Target, tail assembly protein: MIVTVQHLHTVPTWTTRQGYCHGRAREFFRRHGLDWMAFLQNGIEADLLIATGDALALKLVEHARQEVADGR

Starting antibody Fv, each chain numbered sequentially: VH: QVQLVQSGAEVKKPGASVKVSCKASGYTFTSDPINWVRQAPRQGLEWMGMILPSHNYTRYAQKFKDRVTMTRDTSTSTVYMELSSLRSEDTAVYYCARQWMNVYYIRIDYWGQGTLVTVSS VL: DIVMTQTPLSLSVTPGQPASISCRSSESLLDDLGKNSLYWYLHKPGQPPQLLIYLASNRFSGVPDRFSGSGSGTDFTLKISRVEAEDVGVYYCMQLLEEPWTFGGGTKVEIK

Every structure and binding outcome here was computed, not measured.

## Trial 1

Heavy V103I and I106V altered two CDR-H3 residues: Val103 lay against target Val61 and Glu62, and Ile106 against target Gly53. The pair was predicted to weaken binding greatly. No reliable pose emerged to explain why such conservative mutations cost so much.

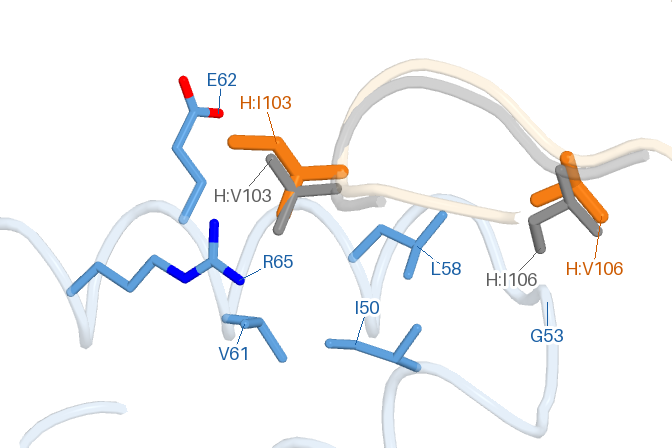
Heavy V103I and I106V near target Gly53, Val61 and Glu62, with old side chains gray, new ones orange and target residues blue. Here and below, any dashes link polar atoms that lie close in one sampled model; the discussion ignores those that don't recur across predictions.

## Trial 2

Heavy L52Y and Y57F accompanied light L33I. Heavy Leu52 touched target Asp47 and Leu48, heavy Tyr57 hydrogen-bonded to the target His32 backbone, and light Leu33 touched target Ala55, Leu56 and Lys59. Were the binder to adopt these, the predicted result would be a large loss of binding. Its placement became uncertain, perhaps partly because phenylalanine lacks tyrosine's hydrogen-bonding hydroxyl.

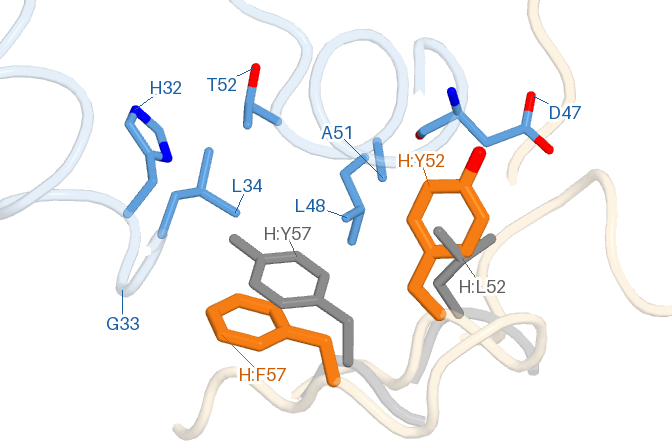
Heavy Y57F and L52Y, overlaid on the parent's pose near target His32, Asp47 and Leu48.

## Trial 3

Heavy H55G, N102F, Y104A and I106W replaced residues that respectively touched target Glu45 and Leu48, grazed Ile50 and Leu58, hydrogen-bonded to Glu62, and covered Gly53. Following these mutations, modelled binding was much weaker, with no dependable pose. Stripping two contacting rings while adding bulk elsewhere may have spoiled the fit.

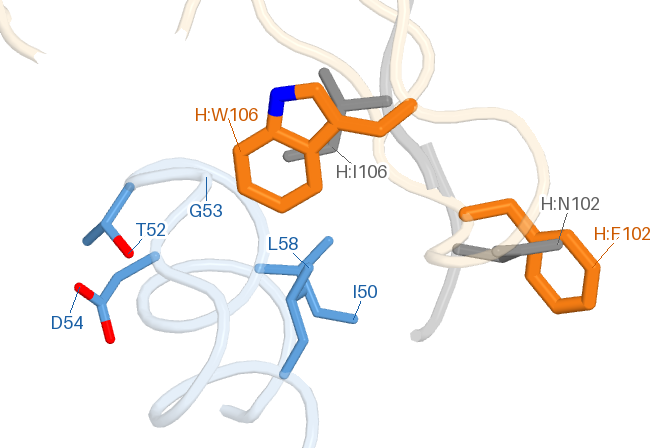
Heavy I106W and N102F, overlaid on the parent's pose near target Ile50, Gly53 and Leu58.

## Trial 4

The mutations were heavy S54T, R59E, N102Y and Y104F. Heavy Arg59 hydrogen-bonded to the target backbone at Arg31 and His32, and heavy Tyr104 to target Glu62; the other two made marginal contact. With this set included, the binder was expected to underperform the parent badly. The complex was unresolved, plausibly because two hydrogen-bond donors were gone.

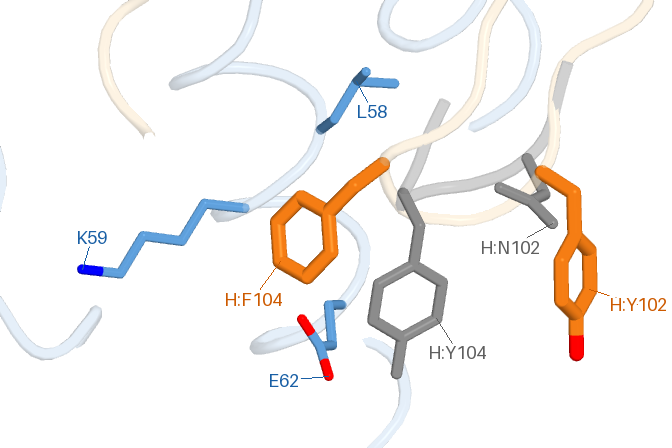
Heavy Y104F and N102Y, overlaid on the parent's pose near target Leu58 and Glu62.

## Trial 5

Heavy M101L, N102D, V103I and I106P reworked CDR-H3, where Met101 met target Ile50 and Ala51, Asn102 grazed the surface, and the others covered target Val61, Glu62 and Gly53. Predicted verdict: loss. No pose was trustworthy, though proline may have distorted the loop.

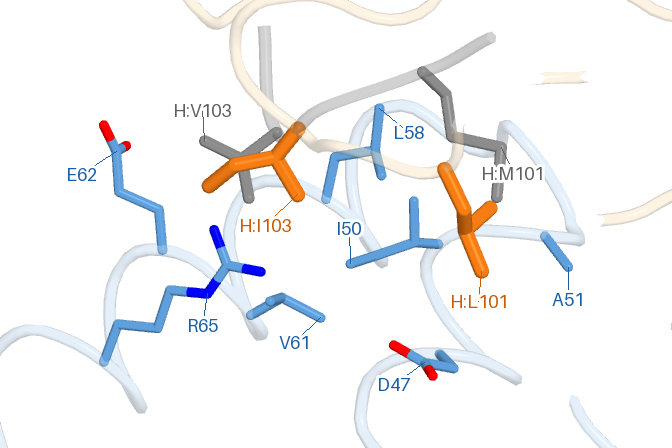
Heavy V103I and M101L near target Ile50, Ala51 and Val61.

## Trial 6

Heavy Q99R and N102S changed residues that only brushed the target, the first at Ala51 and the second at Ile50 and Leu58. The predicted effect was stronger binding, and this became the parent. Heavy Arg99 lay against target Ala51 and hydrogen-bonded to the Ile50 and Ala51 backbone. Heavy Ser102 stayed marginal, and heavy Val103 lost contact with target Glu62. Arginine's long reach toward backbone carbonyls probably helped, although it was not tested alone.

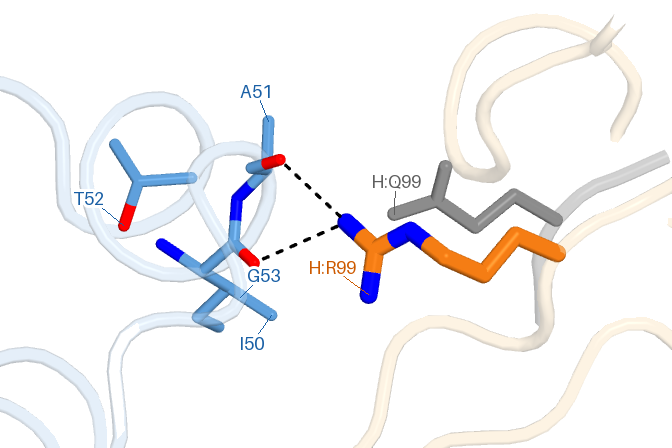
Heavy Q99R near target Ile50 and Ala51.

## Trial 7

Next came heavy M50G, L52F and I106P. Heavy Met50 grazed target Ala51, heavy Leu52 touched target Asp47, Leu48 and Ala51, and heavy Ile106 touched target Gly53 and Leu58. The mutations sharply weakened predicted binding and left the pose in doubt. Glycine and proline may have unsettled the backbone, or the ring may have fitted poorly.

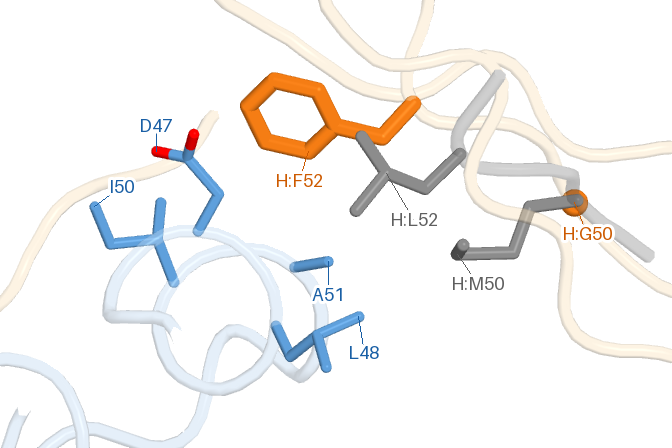
Heavy L52F and M50G near target Asp47, Leu48 and Ala51.

## Trial 8

Heavy Y57H and Y104R came with light D32Y and L33Y. The heavy tyrosines hydrogen-bonded to target His32 and Glu62; both light residues touched target Leu56. Had the binder taken these on, the expected result would have been far weaker binding. No convincing complex formed, possibly because both hydrogen-bonding tyrosines were replaced.

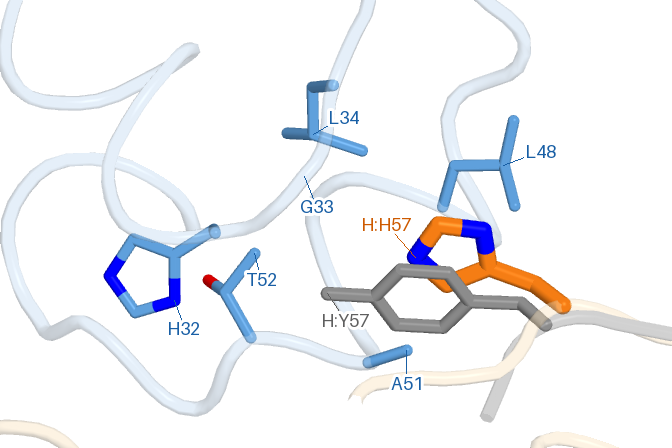
Heavy Y57H near target His32, Leu34 and Leu48.

## Trial 9

Heavy M50V altered a faint contact with target Ala51, and light L33F a leucine resting on target Ala55, Leu56 and Lys59. Following these mutations, the binder was predicted to bind much more weakly. Its position was too uncertain for contacts to explain the loss.

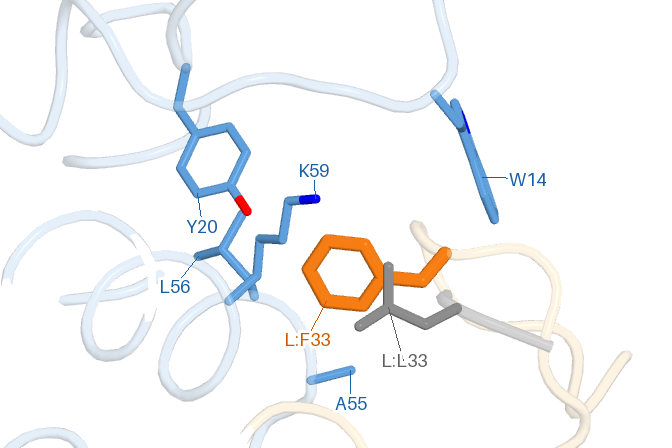
Light L33F near target Ala55, Leu56 and Lys59.

## Trial 10

Heavy P33V and V103I joined light D32E and L33K. Heavy Pro33 touched target Ala51, and heavy Val103 target Ile50, Leu58 and Val61. Both light residues touched target Leu56, with light Asp32 close to the like-charged target Asp54. With all four included, the binder was expected to outbind the parent, and it replaced it.

Light Lys33 traded packing for a salt bridge to target Glu62, and light Glu32, now only grazing the target, avoided its Asp54. Heavy Ile103 added contact with target Glu62, while heavy Val33 kept target Ala51. Heavy His55 gained a hydrogen bond to target Glu45, and heavy Ile106 left target Gly53. Better charge matching plausibly contributed.

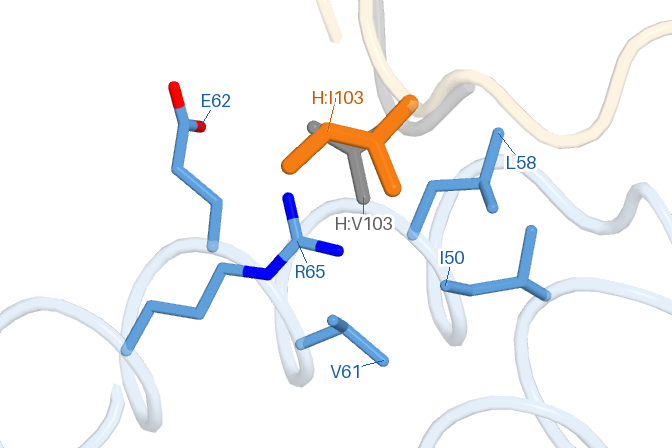
Heavy V103I near target Ile50, Leu58, Val61 and Glu62.

## Trial 11

Heavy L52F and Y57F were combined with light W101Y. Heavy Leu52 touched target Asp47 and Ala51, heavy Tyr57 bonded to target His32, and light Trp101 skimmed target Thr52. Computed verdict: large loss. The pose was unreliable, and the missing heavy Tyr57 hydroxyl was again a suspect.

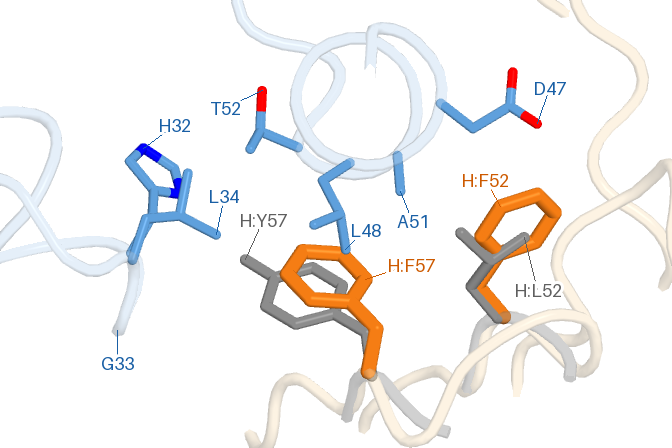
Heavy Y57F and L52F, overlaid on the parent's pose near target His32, Asp47 and Ala51.

## Trial 12

Heavy L52F and Y57G revisited that pair, whose tyrosine also rested on target Leu34, Leu48 and Ala51. The expected effect was much weaker binding. No clear placement survived, consistent with glycine offering neither packing nor a side-chain hydrogen bond, although L52F could also have hurt.

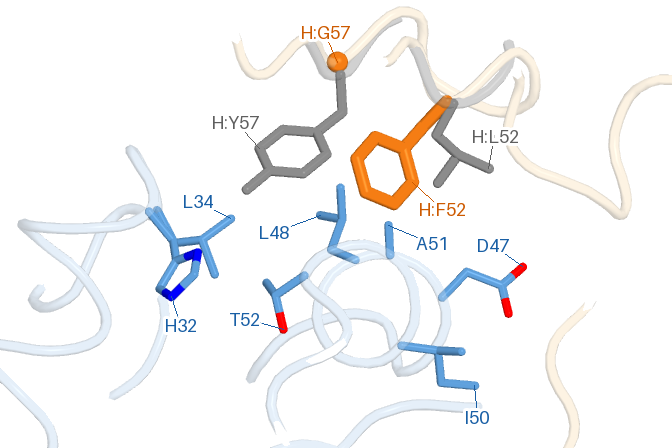
Heavy Y57G and L52F, overlaid on the parent's pose near target His32, Leu34 and Leu48.

## Trial 13

Light D31F and E32Y replaced an aspartate against target Ala55 and a glutamate skimming target Ala55, Leu56 and Lys59. They had essentially no effect on predicted binding, so the parent stayed. Light Phe31 kept its contact, and light Tyr32 spread over target Ala55, Leu58, Lys59 and Glu62. The contacts did not reveal why the extra packing brought no gain.

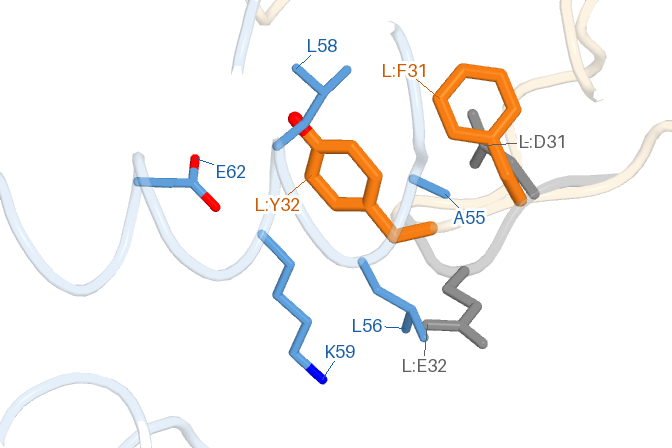
Light E32Y and D31F near target Ala55, Leu58 and Lys59.

## Trial 14

The mutations were light S37R, E99M and W101Y. The serine had no consistent target contact, the glutamate grazed target His32 and Thr52, and the tryptophan grazed target Thr52. Were the binder to adopt them, the predicted result would be improved binding; they were carried forward. Light Arg37 hydrogen-bonded to the target Gly53 backbone, while light Met99 and Tyr101 stayed peripheral. Another arginine reaching backbone seemed the likeliest explanation, though it was not isolated.

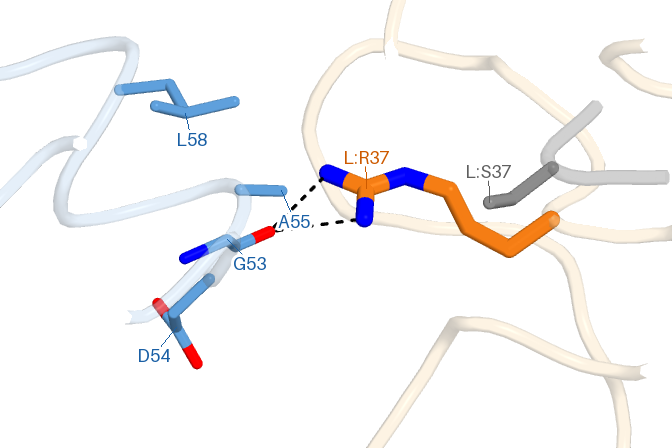
Light S37R near target Gly53 and Asp54.

## Trial 15

Heavy H55R and Y104N replaced the hydrogen-bond partners of target Glu45 and Glu62, and light E32W a residue now resting on target Leu56. Following these mutations, modelled binding was weaker. Heavy Arg55 formed salt bridges with target Glu45 and Asp47, and light Trp32 covered target Ala55, Leu58 and Lys59. However, heavy Asn104 scarcely reached target Glu62, and heavy Ile106, light Asp31 and light Lys33 lost packing. Those losses apparently outweighed the gains.

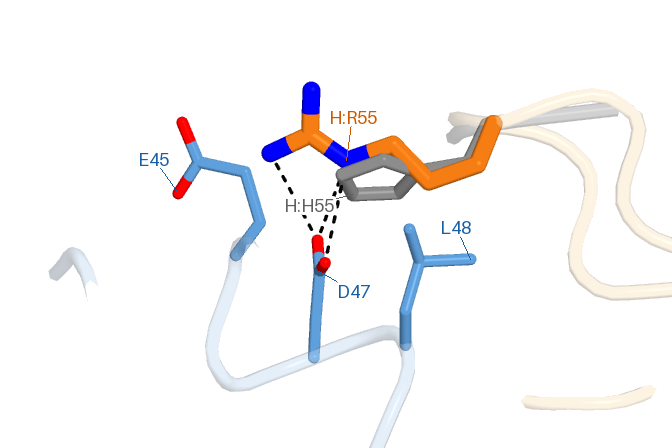
Heavy H55R near target Glu45, Asp47 and Leu48.

## Trial 16

Heavy S102N and I103T came with light D31K. The serine grazed target Ile50, the isoleucine lay on target Ile50, Leu58 and Glu62, and the aspartate met target Ala55. With these included, predicted binding fell far below the parent's. The pose shifted: heavy Thr103 met target Val68, light Lys31 brushed target Gly71, and heavy Asn102 had no lasting contact. Heavy Arg99 lost its packing and heavy Tyr104 its hold on target Glu62. A smaller, polar threonine may have suited the hydrophobic patch poorly.

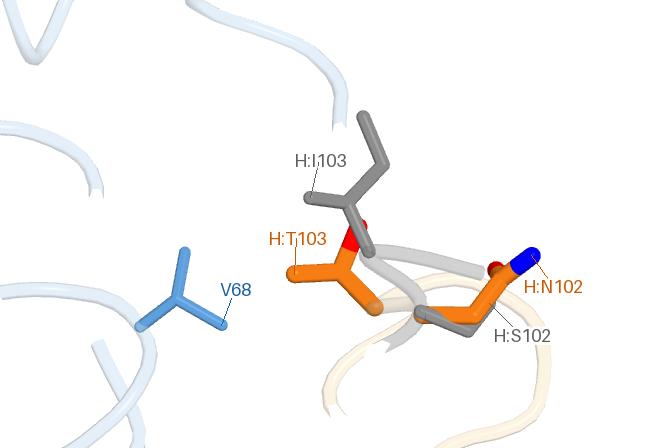
Heavy I103T and S102N near target Val68, with the parent overlaid on the new pose.

## Trial 17

Heavy R99M replaced the arginine bonded to the target Ile50 and Ala51 backbone, and light K33F the lysine paired with target Glu62. Predicted verdict: large loss. Heavy Met99 made no stable contact, while light Phe33 lay against target Leu58, Lys59 and Glu62. Nonpolar packing apparently could not replace the two polar anchors.

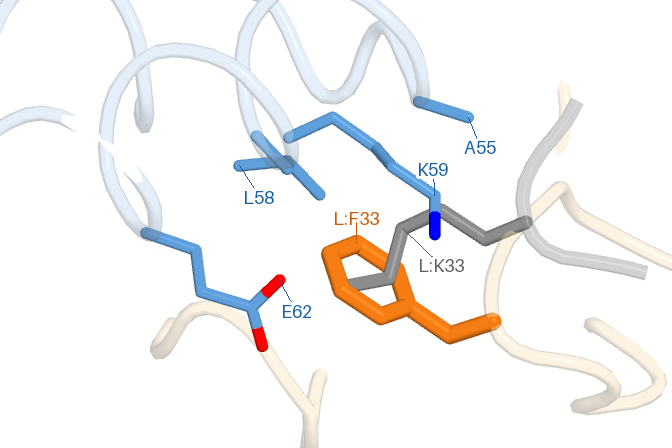
Light K33F near target Leu58, Lys59 and Glu62.

## Trial 18

Heavy L52I and Y57F changed the leucine on target Asp47 and Ala51 and the tyrosine bonded to target His32. The computed effect was much weaker binding, without a credible pose. Every trial containing Y57F fared badly, suggesting that the hydroxyl mattered, but each also changed heavy Leu52.

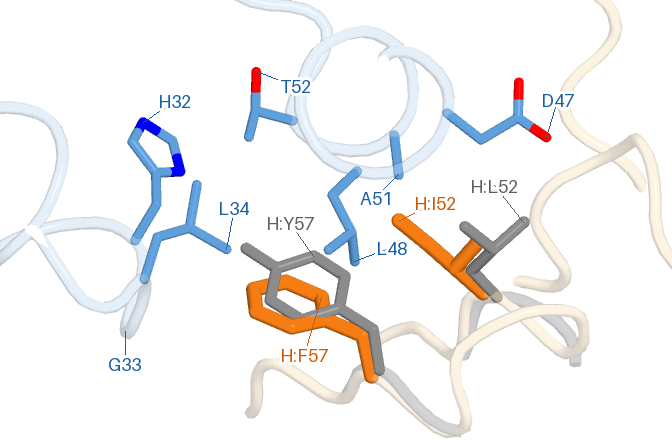
Heavy Y57F and L52I, overlaid on the parent's pose near target His32, Asp47 and Ala51.

## Final design

The best design came from trial 14 and was predicted to bind far better than the start. It carried heavy P33V, Q99R, N102S and V103I, and light D32E, L33K, S37R, E99M and W101Y.

Final sequence: VH: QVQLVQSGAEVKKPGASVKVSCKASGYTFTSDVINWVRQAPRQGLEWMGMILPSHNYTRYAQKFKDRVTMTRDTSTSTVYMELSSLRSEDTAVYYCARRWMSIYYIRIDYWGQGTLVTVSS VL: DIVMTQTPLSLSVTPGQPASISCRSSESLLDEKGKNRLYWYLHKPGQPPQLLIYLASNRFSGVPDRFSGSGSGTDFTLKISRVEAEDVGVYYCMQLLEMPYTFGGGTKVEIK

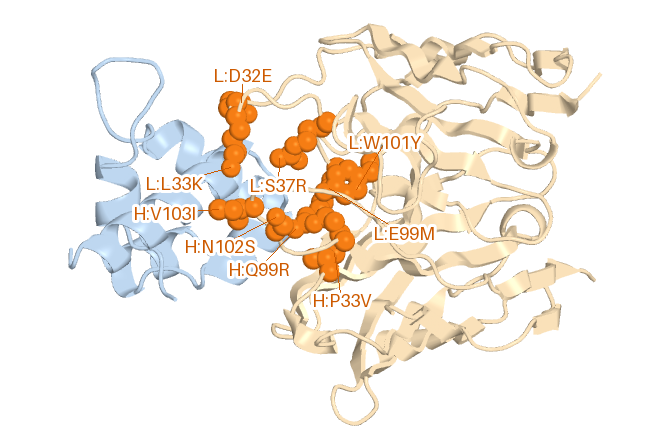
The final complex, with the target pale blue, the binder pale orange and mutated side chains as orange spheres.

## What the predictions favored

The predictions favored long, positively charged side chains: heavy Arg99 and light Arg37 reaching the target backbone at Ile50, Ala51 and Gly53, and light Lys33 pairing with target Glu62. They also favored keeping the hydrogen bonds from heavy His55, Tyr57, Arg59 and Tyr104 to target Glu45, His32, Arg31 and Glu62, respectively. Nonaromatic hydrophobic residues, heavy Val33, Leu52, Met101, Ile103 and Ile106, suited the patch around target Ile50, Ala51 and Leu58.

Combinations to avoid were those replacing heavy Leu52, Tyr57, Tyr104 or Ile106, or trading the charged anchors for nonpolar residues. Aromatics at light 31 and 32 were tolerated together without predicted benefit. Because mutations always came in groups, these single-position preferences remained inferences.